A minibinder against a Sphingomonas GreA/GreB C-terminal domain-containing protein

The chemical problem at this site was to cover a greasy, mostly helical surface while accommodating the acids, bases and histidines scattered through it. The target was a transcription elongation factor GreA/GreB C-terminal domain-containing protein from Sphingomonas, possibly just one domain of it.

Target: MLESVALAAHGQAELWAALHKDAAFHLAACERHCLIALALSADDDVAAHLLLKKVKLARIVARRALPPDVARLDSRVAYRLGGQQAGEVRLCRPPAVECGGVDVAGLLGAGLIGLAAGQSVLWPGSDGRLATLEVLSVR

Starting 81-residue binder: MSLKNLSKKERIKELRKIFKEKNKEDIIDVIEGALEDSGDFSKEFLEVLLEEGDVIPNFDFNLFLIIKKAYKKTKKIIEKN

Folding the sequences together gives this model.
Amino acid sequence: MLESVALAAHGQAELWAALHKDAAFHLAACERHCLIALALSADDDVAAHLLLKKVKLARIVARRALPPDVARLDSRVAYRLGGQQAGEVRLCRPPAVECGGVDVAGLLGAGLIGLAAGQSVLWPGSDGRLATLEVLSVR
Amino acid sequence: MSLKNLSKKERIKELRKIFKEKNKEDIIDVIEGALEDSGDFSKEFLEVLLEEGDVIPNFDFNLFLIIKKAYKKTKKIIEKN
Repeated sequence: MLESVALAAHGQAELWAALHKDAAFHLAACERHCLIALALSADDDVAAHLLLKKVKLARIVARRALPPDVARLDSRVAYRLGGQQAGEVRLCRPPAVECGGVDVAGLLGAGLIGLAAGQSVLWPGSDGRLATLEVLSVR
Repeated sequence: MSLKNLSKKERIKELRKIFKEKNKEDIIDVIEGALEDSGDFSKEFLEVLLEEGDVIPNFDFNLFLIIKKAYKKTKKIIEKN
């Protein structure tokens, strides 16, 4: 039921944060400022707001302490979304979004950053409905 | 309330108080994380944010939009200088 529930724009990020309050996200300390700045500059307001909630929930660690299987800026992330959509993207920063990459502050990129291989979260798909987003591998 | 005559530290303190009263203190942590410790951007951003946030909305998303608007406006101001 939660996977198919479309979230109203006003409450999406608050509900998401409540659902994941105990999740173990990790972000490098050196990337935190950049991610906040990118979210504040981004065109997709819903994705940006969700990204900021993830940054707030995340455990901030030194780069050298960030586990190697955790998605980070410039990493290539294999993922599955909703069981039907699978792919591999590089997490990029504008203006350097290349073919095969996504803006980390866009909807898919914001969902992937900070997740470890084998970790899943509920995340809105392009239709706005929550689905399970799973990171399969990070390189 | 006007925060224009306060130092940066005093402005952040007053913003935390206002957001605490509205149960929105975690948003000010995001603002601090977006700021540099010094420079024209940080000063200008706080000035624009105080102007845009004259009325603090109840919904977290609407507050986020005010912060985003202030941030983008500040970038445009700094880019023209």

Every structure and outcome here was a model's prediction, with nothing measured at the bench. Each candidate was compared with its parent, the best design up to then. Numbered positions are the binder's, and labels such as D45 are the target's unless marked otherwise.

1. The opening swap was L to R at position 65, in helix 4, where leucine lay against D45. Predicted binding was essentially unchanged, and the parent stayed. Arginine added a salt bridge to D45, to no evident benefit.

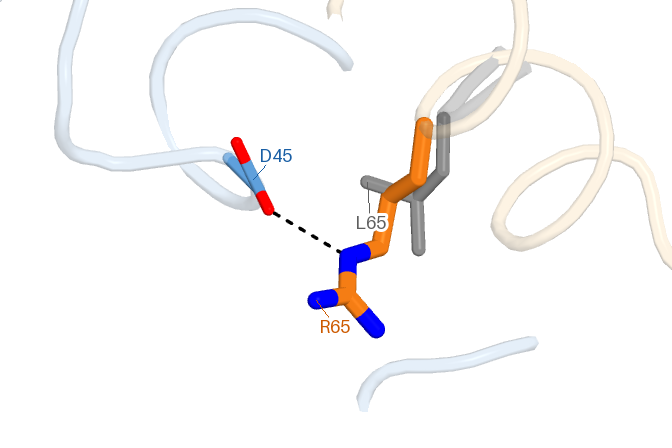
L to R at position 65 beside D45, with the old side chain gray, the new one orange and target residues blue. Here and below, any dashes link polar atoms that lie close in one sampled model; the text goes by what most predictions agree on, which may be fewer bonds.

2. Next came G to V at position 33, in helix 2, where glycine made a backbone hydrogen bond to H33. Predicted affinity increased, making this the parent. Valine nestled against H33, I36 and A37, probably filling space that glycine left empty. Binder D29 also switched its salt bridge from K56 to R32.

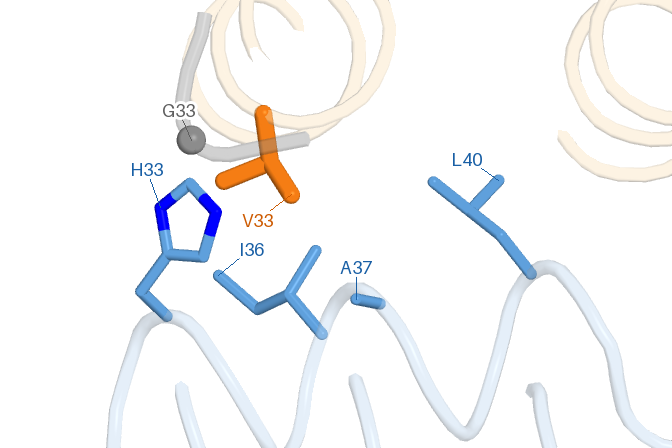
G to V at position 33 near H33, I36, A37 and L40, with the old binder overlaid on the new pose.

3. F to M at position 61 replaced a helix 4 ring resting on D45, V46 and H49. Predicted binding was reduced, and the swap was dropped. Methionine reached the same residues, so a flexible chain perhaps filled the space less well than a flat ring.

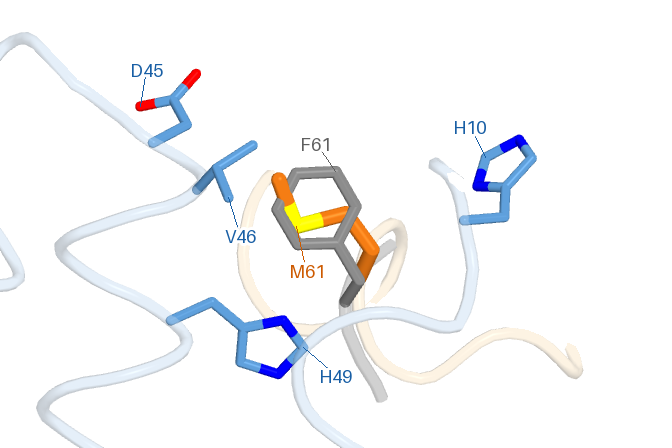
F to M at position 61 among H10, D45, V46 and H49.

4. This candidate combined F to K at position 59 with K to W at position 68. The loop phenylalanine touched H10; the lysine lay along L40, paired with D45 and hydrogen-bonded to the backbone of A39, L40 and A42. Predicted affinity fell sharply. The model could not place the binder reliably. Tryptophan cannot reproduce that lysine's network, though either swap could have been responsible.

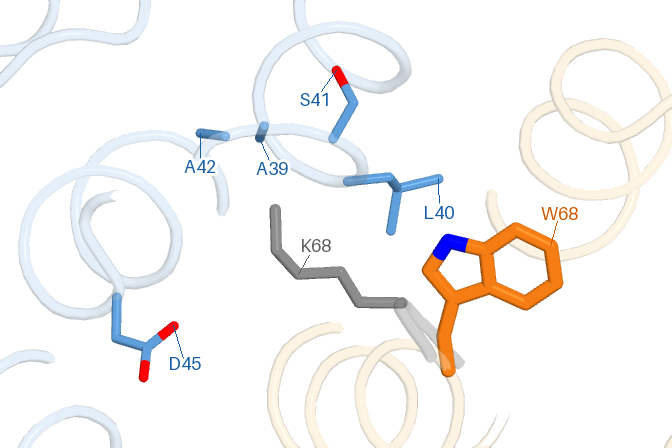
K to W at position 68 near A39, L40, S41, A42 and D45.

5. F to Y at position 64 came with L to Y at position 65. The phenylalanine sat against A48, H49 and L52, the leucine against D45. By the model, binding became much less likely. The binder shifted, with the first tyrosine meeting H49, L52 and K53 and the second A6, suggesting that the pair did not fit the original arrangement.

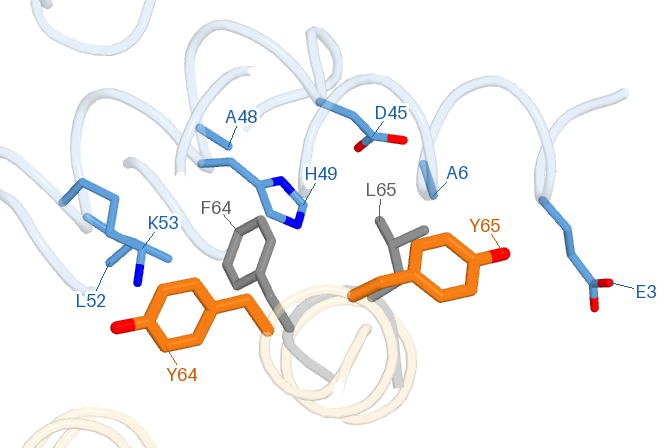
F to Y at position 64 and L to Y at position 65 near A6, D45, A48, H49, L52 and K53.

6. F to S at position 61 and Y to D at position 71 replaced rings that touched, respectively, D45, V46 and H49, and L40. The pair was expected to reduce affinity greatly. No dependable pose emerged, plausibly because small polar groups left hydrophobic surface uncovered.

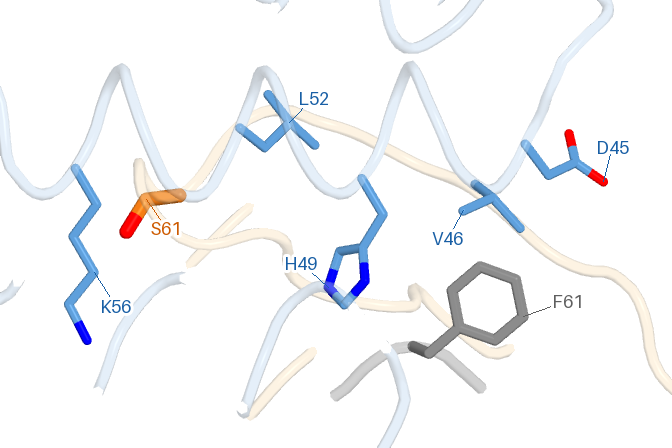
F to S at position 61, overlaid on the parent's pose, near D45, V46, H49, L52 and K56.

7. S to F at position 38, which lacked a regular target partner, accompanied D to E at position 60, which paired with K53 close to the like-charged E14. Predicted binding improved, and both swaps were carried forward. Glutamate kept K53 and added packing and a hydrogen bond with H49, while the phenylalanine stayed off the target. Longer reach may have helped, but neither swap was tested alone.

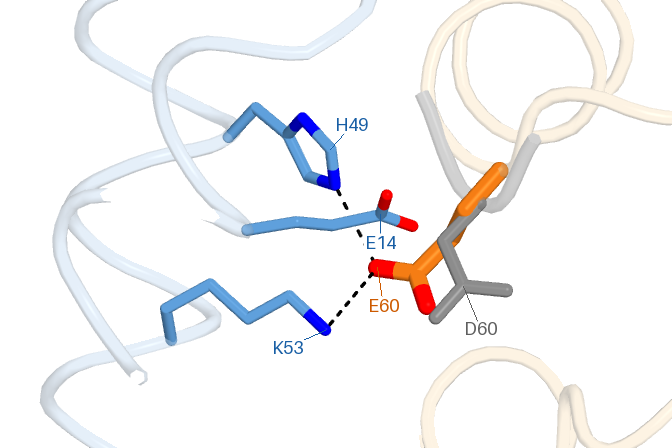
D to E at position 60 beside E14, H49 and K53.

8. V to I at position 48, in helix 3, and I to G at position 66, in helix 4, altered residues with no consistent target contact. Predicted affinity decreased. Neither replacement engaged the target, yet binder F59 and F61 lost H10. Glycine may have loosened the helix.

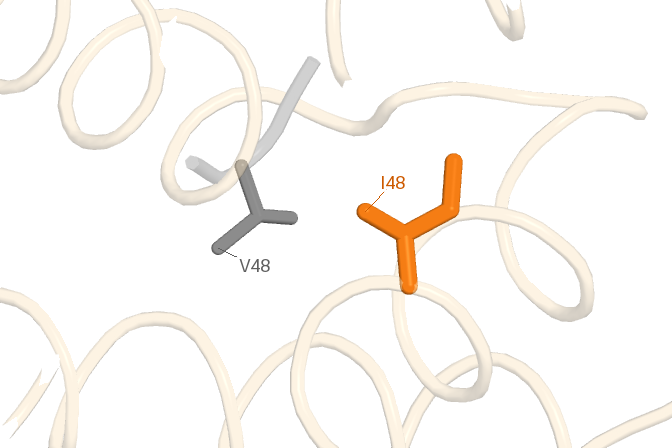
V to I at position 48, with the old binder overlaid on the new pose and no target residue near enough to draw.

9. E to S at position 60 changed the partner of H49 and K53, while K to R at position 75 changed a residue grazing S41. The model made this candidate far less likely to bind. Serine hydrogen-bonded to E14 and H49, and arginine found no lasting partner. Losing the K53 salt bridge was a plausible cause.

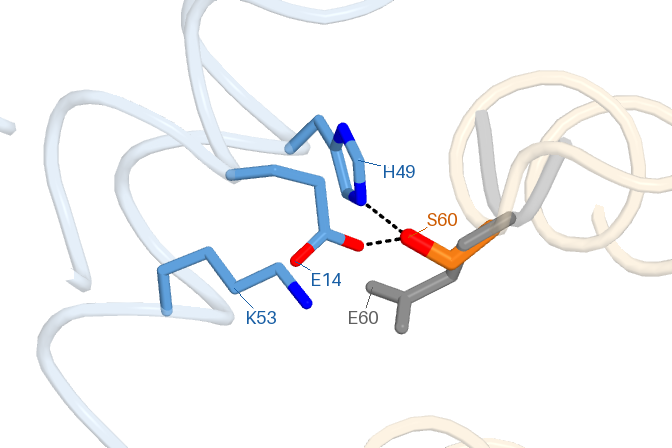
E to S at position 60 beside E14, H49 and K53.

10. F to L at position 61 was tried alone, where the ring now spanned A9, H10, D45, V46 and H49. Predicted affinity dropped steeply. Leucine retained only H49, suggesting that hydrophobicity without the ring's breadth was insufficient.

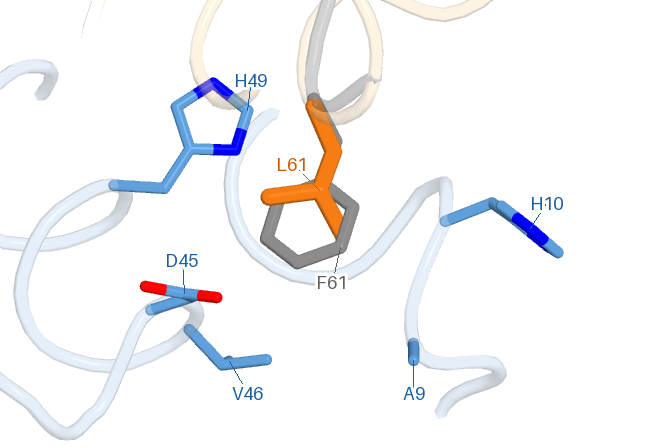
F to L at position 61 among A9, H10, D45, V46 and H49.

11. F to T at position 64 was paired with L to E at position 65. The ring covered A39, A48, H49 and L52, and the leucine touched D45. Predicted binding was greatly reduced. The pose became uncertain; lost hydrophobic bulk and an acid facing D45 were both possible causes.

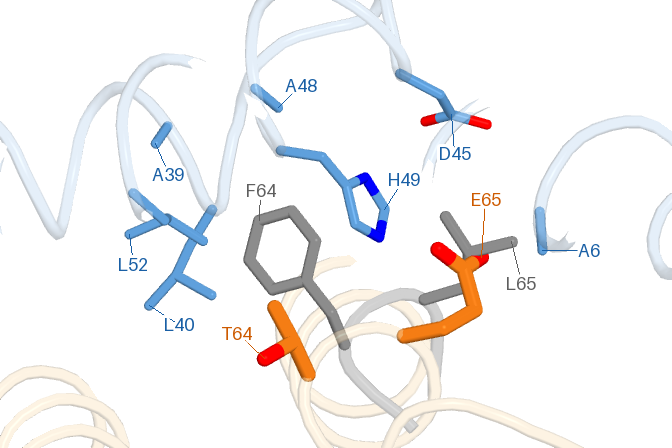
F to T at position 64 and L to E at position 65 near A39, D45, A48, H49 and L52.

12. D to L at position 26 and E to K at position 60 replaced acids that both paired with K53; the first also bridged to K56, and the second bonded to H49. A large decrease in predicted affinity followed. Leucine leaned on L52 and K56, and lysine disengaged. The target's lysines had probably lost useful countercharges.

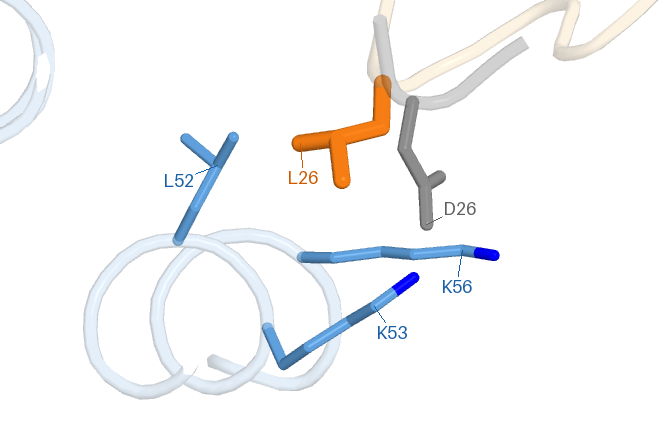
D to L at position 26 near L52, K53 and K56.

13. V to I at position 33, against H33, I36 and A37, came with K to M at position 68, the link to D45 and the backbone around L40. Binding was much less likely, by the model. No trustworthy pose was found. Methionine lacks lysine's charged, hydrogen-bonding tip, although crowding by isoleucine could not be excluded.

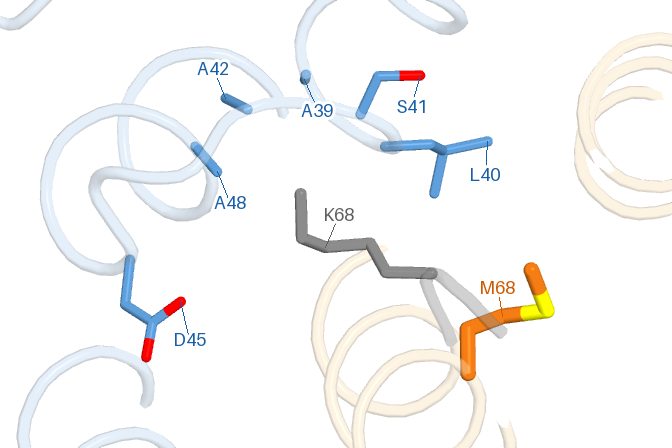
K to M at position 68 near A39, L40, A42 and D45.

14. D to R at position 37, a hydrogen-bond partner of H33, was combined with L to Q at position 65, next to D45. Predicted binding held about level, so the parent remained. Arginine rested against H33 and A37, and glutamine hydrogen-bonded to D45. Both positions appeared tolerant.

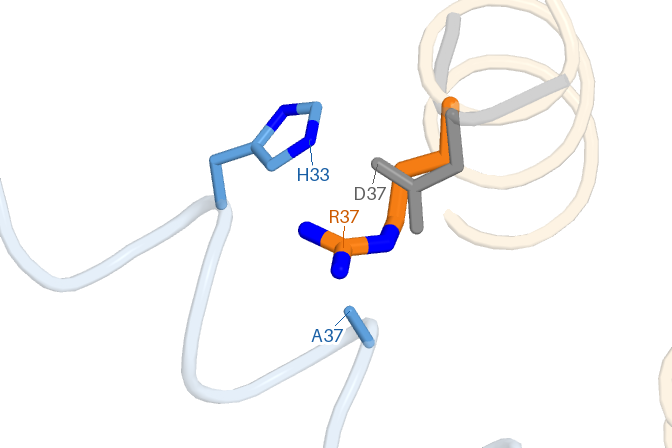
D to R at position 37 beside H33 and A37.

15. I to Y at position 27, a helix 2 residue without a stable target contact, joined L to R at position 65, beside D45. Together they were expected to enhance affinity, and this candidate became the parent. Tyrosine lay against L52 and hydrogen-bonded to H49, which lost its bond to binder E60; arginine bridged to D45. Tyrosine seemed the likelier contributor, since the arginine alone had been neutral in an earlier parent.

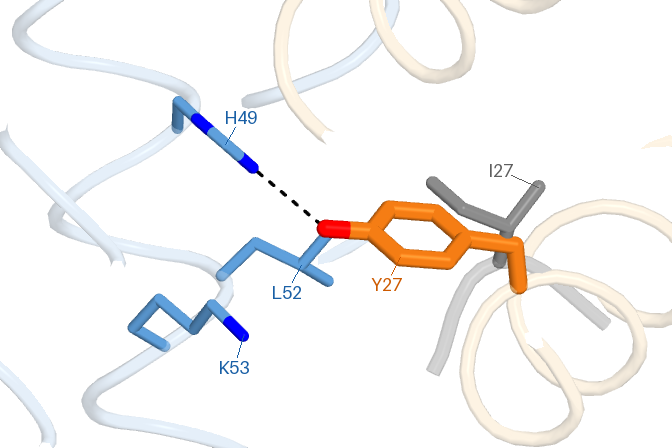
I to Y at position 27 near H49, L52 and K53.

16. F to Y at position 61, amid A9, H10, D45, V46 and H49, came with I to V at position 67, which only brushed L40. Predicted affinity decreased markedly. Both replacements kept the same neighbors, so contacts did not explain the loss. Burying a hydroxyl may have been costly, but that swap was not isolated.

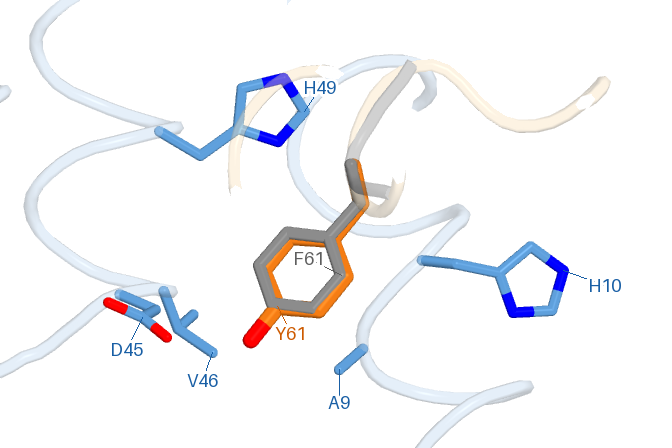
F to Y at position 61 among A9, H10, D45, V46 and H49.

17. E to D at position 60, which touched E14 and paired with K53, accompanied I to L at position 67, at the fringe of L40. Predicted binding barely moved, and the parent stood. Aspartate lost a backbone hydrogen bond with E14 but kept K53, while leucine still skimmed L40. Here charge apparently mattered more than length.

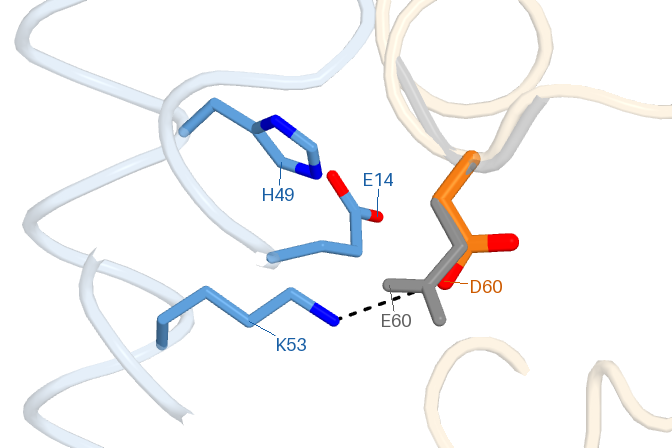
E to D at position 60 beside E14, H49 and K53.

Candidate 15 was the best overall, with a confidently modelled interface and predicted binding far better than the start. It carried binder residues Y27, V33, F38, E60 and R65.

Final binder: MSLKNLSKKERIKELRKIFKEKNKEDYIDVIEVALEDFGDFSKEFLEVLLEEGDVIPNFEFNLFRIIKKAYKKTKKIIEKN

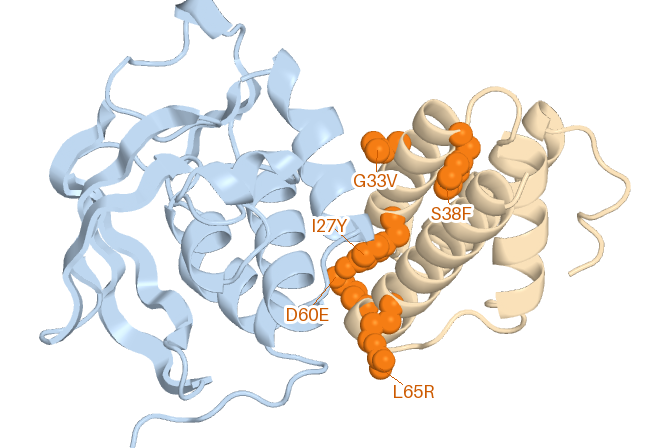
The final complex, with the target pale blue, the binder pale orange and side chains that differ from the start as orange spheres.

For this target, the predictions favored phenylalanine at position 61, between H10, V46 and H49, and at position 64, over A48 and L52. They favored lysine at position 68 for D45 and the nearby backbone, and acids at positions 26 and 60 facing K56 and K53. Helix 2 did best with valine at position 33, against I36 and A37, and tyrosine at position 27, reaching H49 and L52. Position 65 accepted leucine, arginine or glutamine.

The clearest thing to avoid was replacing the ring at position 61 with an aliphatic chain. With less certainty, because those swaps came in pairs, the predictions also disfavored tyrosine or small polar residues at positions 61 and 64, an uncharged position 68, loss of the acids, and glycine within helix 4.